Biochemist: The target is the flagellar protein FliJ from Bacillaceae: MSFQFRYEKILTMKEKEKDSAFHEMNVFKQMKETAEHQLLELIQKKDHYIRDSQNMMRNSLRVTDIQEREKYIDFLNRQIERVKKKVSELTRELTIKNNVLLTKNQEEKIWSSWREKSLEEYTVKTNREEQNRLDEMAVLRYFYHKN

The starting minibinder is: PSAAARVIEELSRMNPADAARRLRRFIIDRFRELRRAGVSSDDAAEQVVEEISRAYAEFKVRNPASKLSKSLIVDVFKETFGELT

The two are predicted to dock like this:
């Protein structure tokens, strides 16, 4: 008969829990990367606007131009702060999800290591029993066949 | 913290031989406790193993440099449960 691990069902469940934790971590990782890209785009947009409008401000002295520039910079700053907060929240959540994955991975490794050691012992035992059987057959052949 | 978590912390401060003896004692005591509470033999064994496995996993994440090895825990599990089933 072949090797059977008594706790195979539990090991399968722990493997699924690890896979689920891995998928959840990757979801948050992708969300964080998307938010980081958005933040970079907003910062670049703000820096570009400041450079371009600074030249116009040196040549134009209308109050409404100053007010419009300030208003748009304030808008960009508010968006930057909103996305910065989102990135910070996702970073914290990602740390939590990664710790859950590490725990689930360590749990699964205990069960899989137990299965591996049990299989090793079964294989050694089975090989020893087969060698003993072959040795017994060789002794019987010697005694009863005379060469 | 759970009883298993407290035991894992104790084991982390012991040499391997003492840790193995302490862990086996906890397994036997916890198994008997569950049996007295009416848990079936198979379910009690599974529950003890899962309690210890979870406690070790949580401990190892918090203390990755700890010398308390997974191999020690698995060896005690095999000594206590694997060859008897």
């Amino acid at each position: 008969m072949s090797f059977q691990f008594r706790y195979e069902k539990i090991l399968t469940m722990k493997e699924k829990e690890k896979d689920s934790a891995f998928h959840e971590m990757n979801v948050f990782k992708q969300m964080k990367e998307t938010a980081e890209h958005q933040l970079l785009e907003l910062i670049q947009k703000k820096d570009h606007y400041i450079r371009d409008s600074q030249n116009m401000m040196r040549n134009s002295l209308r109050v409404t131009d100053i007010q419009e520039r300030e208003k748009y910079i304030d808008f960009l700053n508010r968006q930057i702060e909103r996305v910065k907060k989102k990135v910070s929240e996702l970073t914290r959540e990602l740390t939590i999800k990664n710790n859950v994955l590490l725990t689930k991975n360590q749990e699964e490794k205990i069960w899989s290591s137990w299965r591996e050691k049990s299989l090793e012992e079964y294989t050694v035992k089975t090989n020893r029993e087969e060698q003993n059987r072959l040795d017994e057959m060789a002794v019987l052949r010697y005694f009863y066949h005379k060469n | 913290p759970s009883a298993a978590a407290r035991v894992i912390e104790e084991l982390s401060r012991m040499n391997p031989a003492d840790a193995a003896r302490r862990l086996r004692r906890f397994i036997i005591d916890r198994f008997r406790e569950l049996r007295r509470a009416g848990v079936s033999s198979d379910d009690a064994a599974e529950q003890v193993v899962e309690e210890i496995s979870r406690a070790y996993a949580e401990f190892k994440v918090r203390n990755p440099a700890s010398k308390l090895s997974k191999s020690l825990i698995v060896d005690v599990f095999k000594e206590t449960f694997g060859e008897l089933t």

Structural biologist: Every complex here is a computed model, and every binding outcome is a prediction drawn from it, not a measurement.

Biochemist: The first round is T85->P, at the binder's C-terminus. What happens?

Structural biologist: It is expected to hurt. Proline removes a hydroxyl and stiffens the terminal loop, but neither version is placed reliably on the target, so no contact explains the loss.

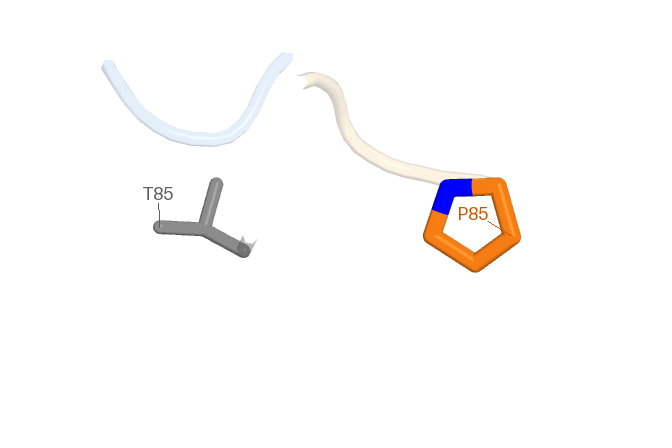
T85->P with the old binder laid onto the new pose, the old side chain gray and the new one orange; target residues, blue in other close-ups, are too distant to draw. The close-ups each come from a single predicted structure, whose polar contacts are dashed; the text goes by what most predictions agree on, which may be fewer bonds.

Biochemist: What about R54->E, in the binder's third helix?

Structural biologist: Predicted affinity stays about the same, so the starting design stands. The swap reverses the charge, and the glutamate only grazes target E107.

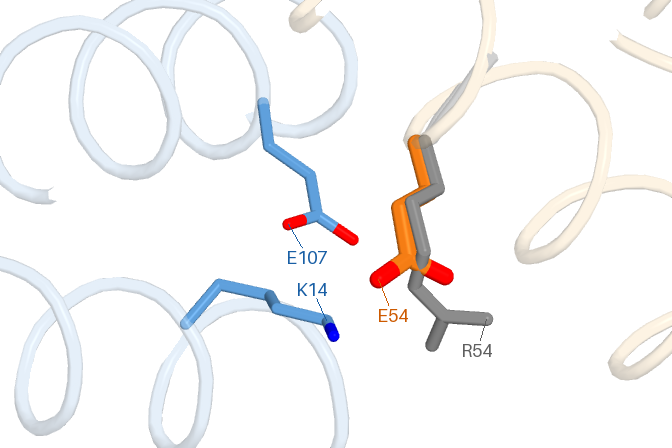
R54->E beside target K14 and E107.

Biochemist: And an aromatic ring there, R54->Y?

Structural biologist: The model sees no real change in binding. With arginine or tyrosine, the binder's position is too uncertain to assign contacts.

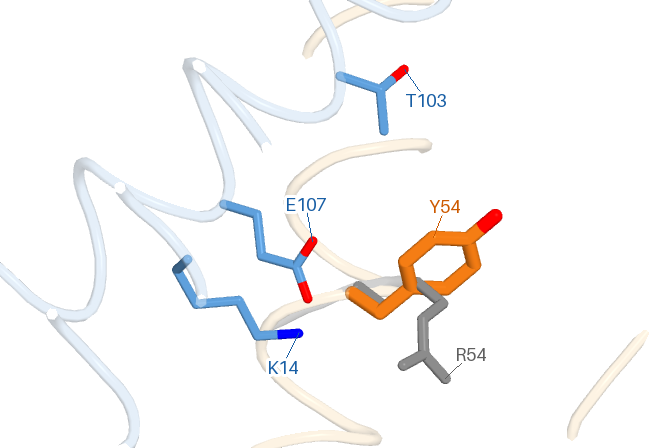
R54->Y with target K14, T103 and E107.

Biochemist: Further along that helix, how does V61->D fare?

Structural biologist: That variant is less likely to bind, by the model. A small hydrophobic side chain becomes a charged one, which would be costly to bury, though there is no dependable complex to confirm that reading.

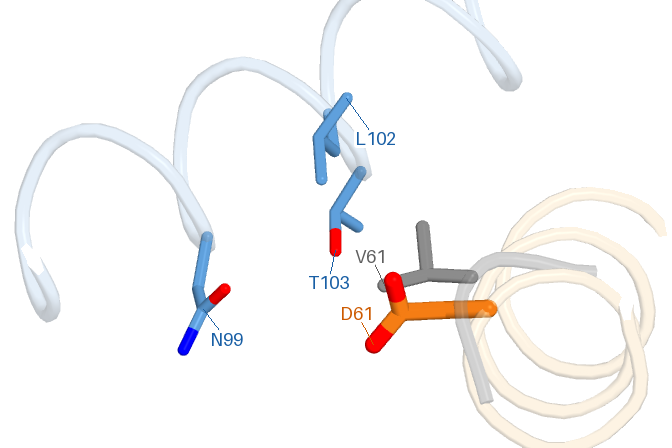
V61->D near target N99, L102 and T103.

Biochemist: What does D75->R do in the binder's fourth helix?

Structural biologist: Predicted affinity decreases, so the aspartate stays. A short acid becomes a long base, which could be unwelcome near a positive charge on the target. With both placements uncertain, that is only an inference.

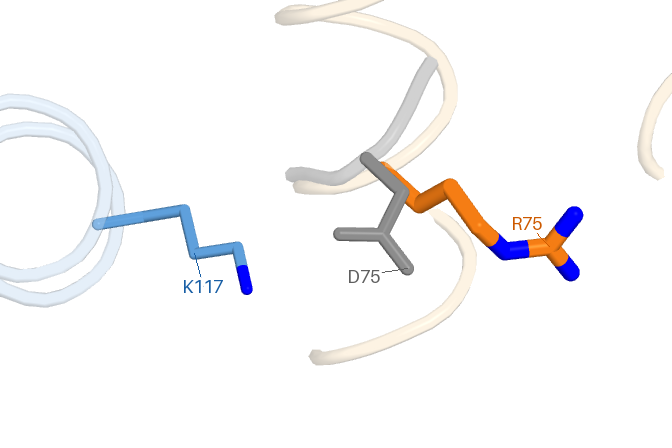
D75->R next to target K117.

Biochemist: Back at binder position 61, what about V61->T?

Structural biologist: It is predicted to bind more weakly. Threonine keeps valine's branched shape but trades a methyl for a hydroxyl. The contacts are unresolved, yet aspartate and threonine both losing suggests that this position prefers a nonpolar side chain.

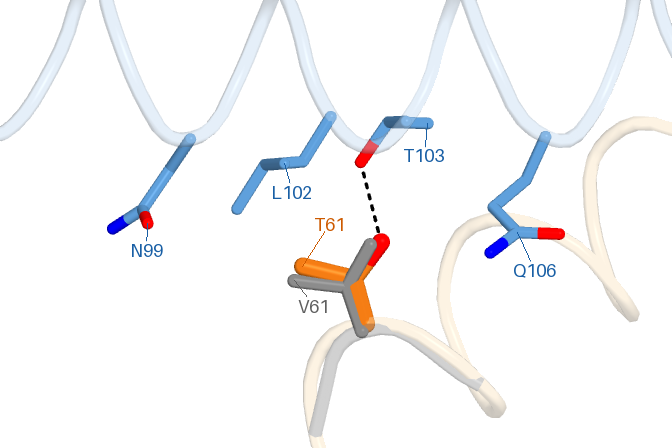
V61->T among target N99, L102, T103 and Q106.

Biochemist: How about A57->P, in the third helix?

Structural biologist: This swap is expected to hurt. Proline lacks the backbone amide hydrogen that a helix relies on, so it may distort this one. The model offers no trustworthy interface to inspect.

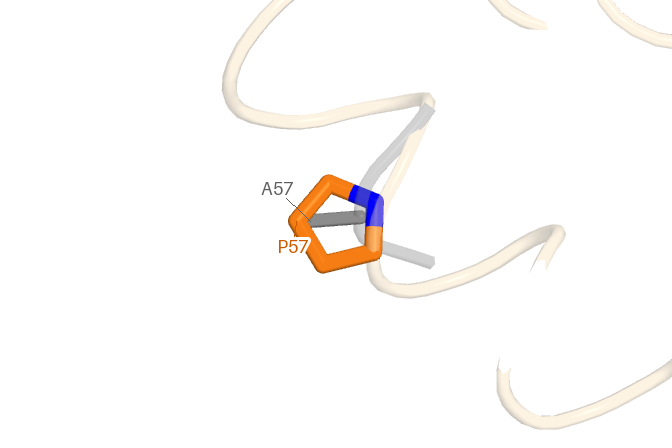
A57->P with the old binder laid onto the new pose and no target residue near enough to draw.

Biochemist: And R54->M?

Structural biologist: Predicted binding is essentially unchanged, and the start remains the best design so far. Methionine is long like arginine but uncharged, and it merely brushes target E107.

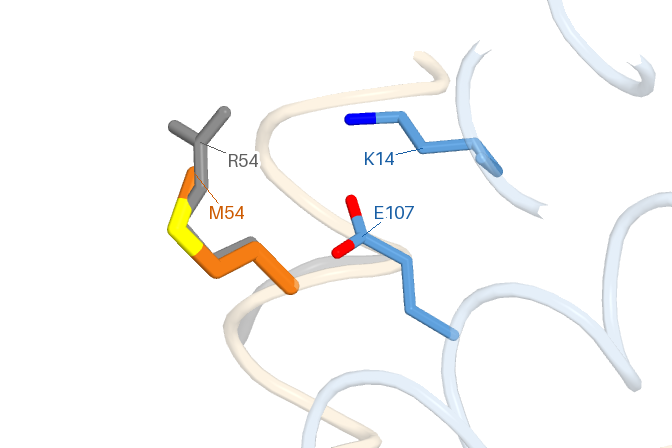
R54->M alongside target K14 and E107.

Biochemist: What comes of F77->M, in the fourth helix?

Structural biologist: Predicted affinity increases sharply, making this the best design so far. With phenylalanine the binder has no settled place on the target; with methionine it does, and the new side chain rests against target W114. A flexible, sulfur-containing chain can mold itself to a tryptophan ring, so it plausibly fits where the rigid phenyl ring does not.

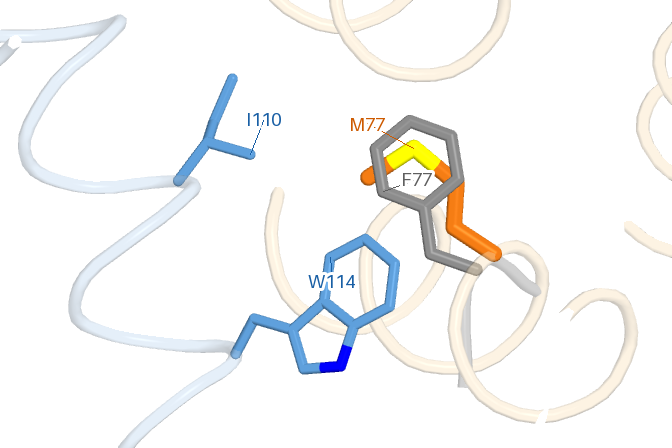
F77->M with target I110 and W114.

Biochemist: With M77 carried forward, what does E50->L do in the third helix?

Structural biologist: The binder is predicted to bind more tightly, and the swap is kept. The glutamate forms a salt bridge with target K14 and lies against target W111. Leucine gives up the bridge but keeps the tryptophan contact. Presumably a hydrophobic partner for that ring is worth more than the charge pair, since it covers the ring without stripping water from a carboxylate.

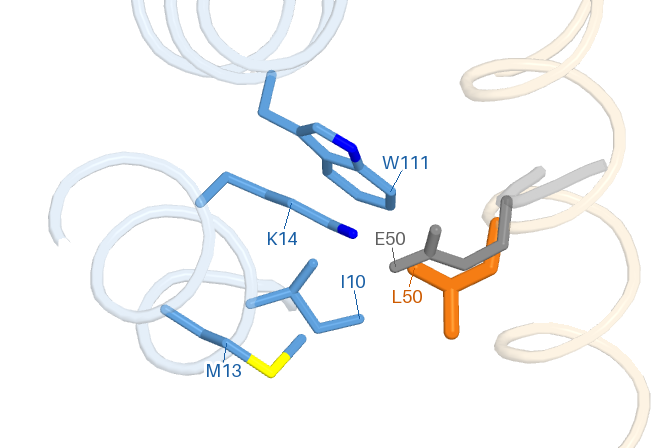
E50->L amid target I10, M13, K14 and W111.

Biochemist: On the E50->L/F77->M design, how does R54->K do?

Structural biologist: It is expected to make little difference, so arginine stays. The arginine sits near target K14, another positive charge, whereas lysine just skims target E107. Binder L84 also picks up contact with target E121, with no evident net benefit.

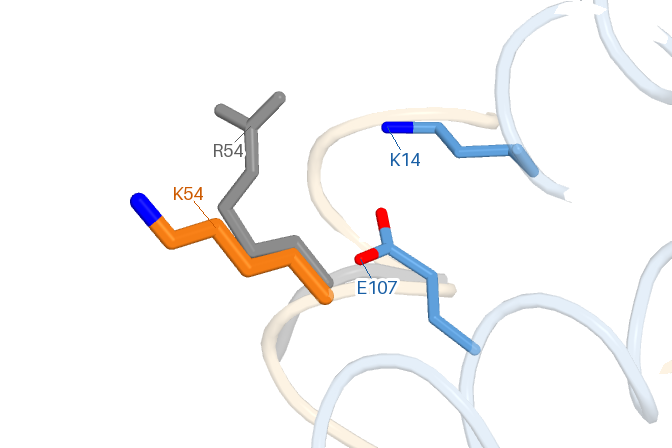
R54->K near target K14 and E107.

Biochemist: And its neighbor, S53->N?

Structural biologist: Predicted affinity decreases steeply, and the swap is dropped. The serine nestles against target I110 and hydrogen-bonds to target W111. With asparagine, the model can no longer place the binder with confidence. Asparagine can form hydrogen bonds too, but its larger amide probably lacks the room or the geometry to replace that hydroxyl.

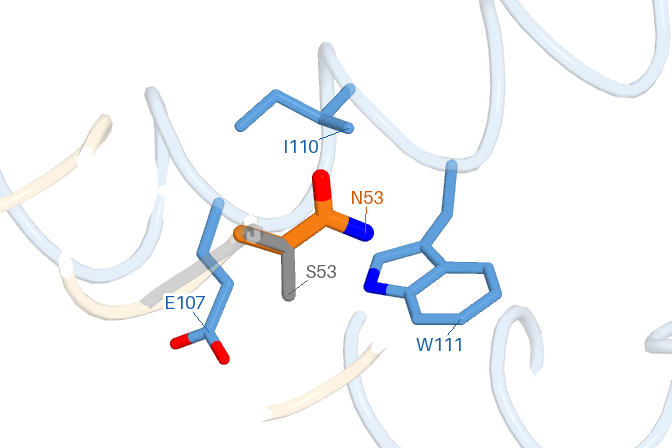
S53->N laid onto the earlier design's pose, with target E107, I110 and W111.

Biochemist: One helical turn back, what about V49->G?

Structural biologist: It is expected to help, and it joins the best design so far. Valine contacts target W111 and W114, while glycine hardly reaches W111. However, the binder's fourth helix gains contacts: I73 with target I110, D75 with target K117, and F81 with target W114. Glycine usually costs helix stability, so my inference is that removing the side chain lets the binder settle more closely around the tryptophans, outweighing that cost.

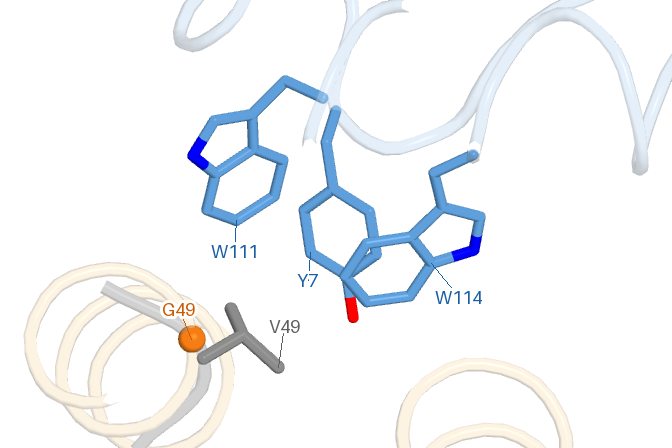
V49->G with target Y7, W111 and W114.

Biochemist: Now that the binder carries G49, what does R54->K give?

Structural biologist: Predicted affinity holds roughly level, and the swap is not kept. Here the arginine forms a salt bridge with target E107 while still lying near target K14. Lysine has only a glancing contact with E107. Losing an attraction and a repulsion together may even out, or this position may simply contribute little, as the earlier rounds suggest.

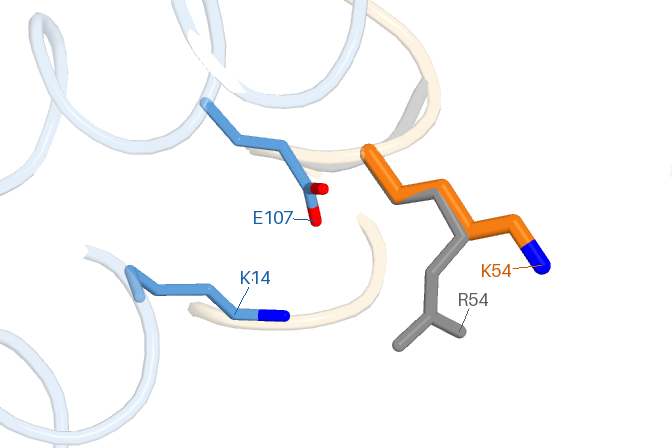
R54->K in the G49 binder, beside target K14 and E107.

Biochemist: How does F81->L fare, in the fourth helix?

Structural biologist: It is about as likely to bind, by the model, so phenylalanine remains. Both side chains lean on target W114, which suggests that hydrophobic bulk is enough here and an aromatic ring is optional.

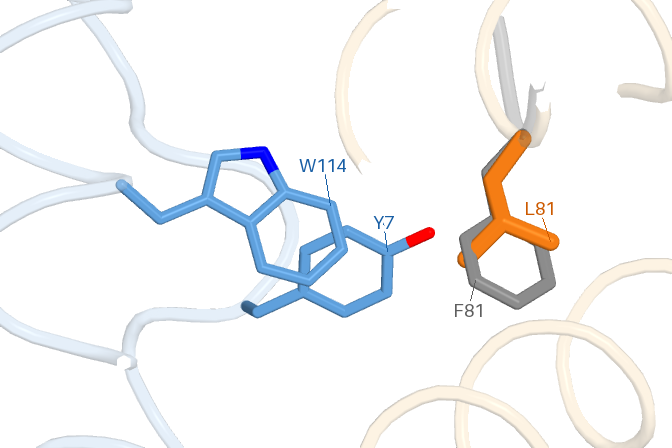
F81->L near target Y7 and W114.

Biochemist: And A57->L, in the third helix?

Structural biologist: That binder is predicted to bind far more weakly. Alanine fits against target T103, Q106 and E107, and leucine keeps T103 and Q106 but loses E107. The effect spreads: binder S53 loses its hydrogen bond and packing with target W111, and binder Y56 comes off target I110. A new contact between binder A45 and target Y7 does not compensate. The larger side chain probably levers the helix out of position. Together with the proline result, this points to a need for a small residue that suits a helix.

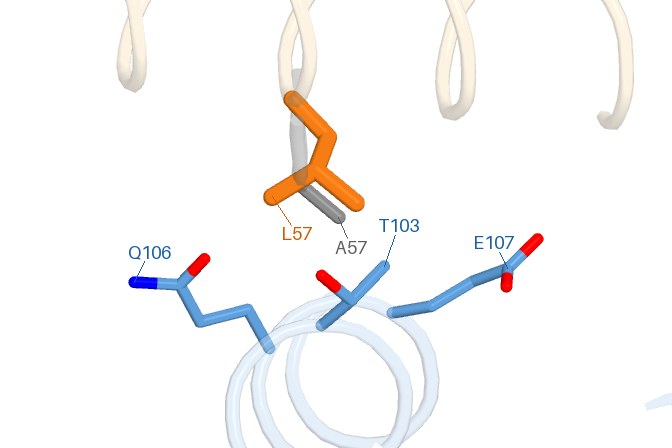
A57->L against target T103, Q106 and E107.

Biochemist: Which design comes out best overall?

Structural biologist: The one carrying V49->G/E50->L/F77->M. It is predicted to bind far more tightly than the start, and its interface is modeled with confidence.

Its sequence is: PSAAARVIEELSRMNPADAARRLRRFIIDRFRELRRAGVSSDDAAEQVGLEISRAYAEFKVRNPASKLSKSLIVDVMKETFGELT

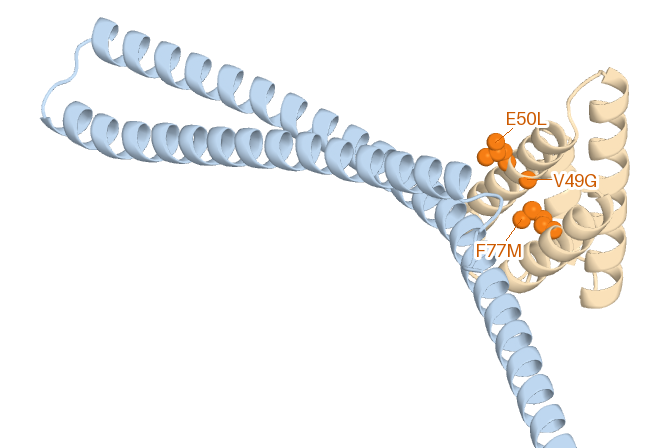
The whole final complex, with the target pale blue, the binder pale orange and the changed residues, V49->G/E50->L/F77->M, as orange spheres.

Biochemist: So what does this target want from a binder?

Structural biologist: The predictions favor a close, mostly hydrophobic fit around target I110, W111 and W114, supplied by the binder's third and fourth helices. On the binder, that means flexible methionine at 77 against target W114, and leucine at 50 against target I10 and W111. Binder Y56, I73 and V74 cover target I110, though no swap tests them. Position 81 accepts phenylalanine or leucine, and nonpolar V61 meets target L102 and T103.

Small side chains matter too. Along the binder's third helix, the model prefers glycine at 49, alanine at 57, and serine at 53 with its hydrogen bond to target W111.

Around that core, binder D42, D75 and K78 form salt bridges with target R6, K117 and E121, respectively. Of these only D75 is varied, and its partner may explain why arginine there is expected to hurt. Some charge pairs look dispensable, though: binder position 50 does better with leucine, and position 54 is indifferent to every replacement tried.

The predictions argue against added bulk at binder positions 49, 53 and 57, phenylalanine at 77, polar side chains at 61, a positive charge at 75, and proline at 57 or at 85, where threonine hydrogen-bonds to target R6 in the final model.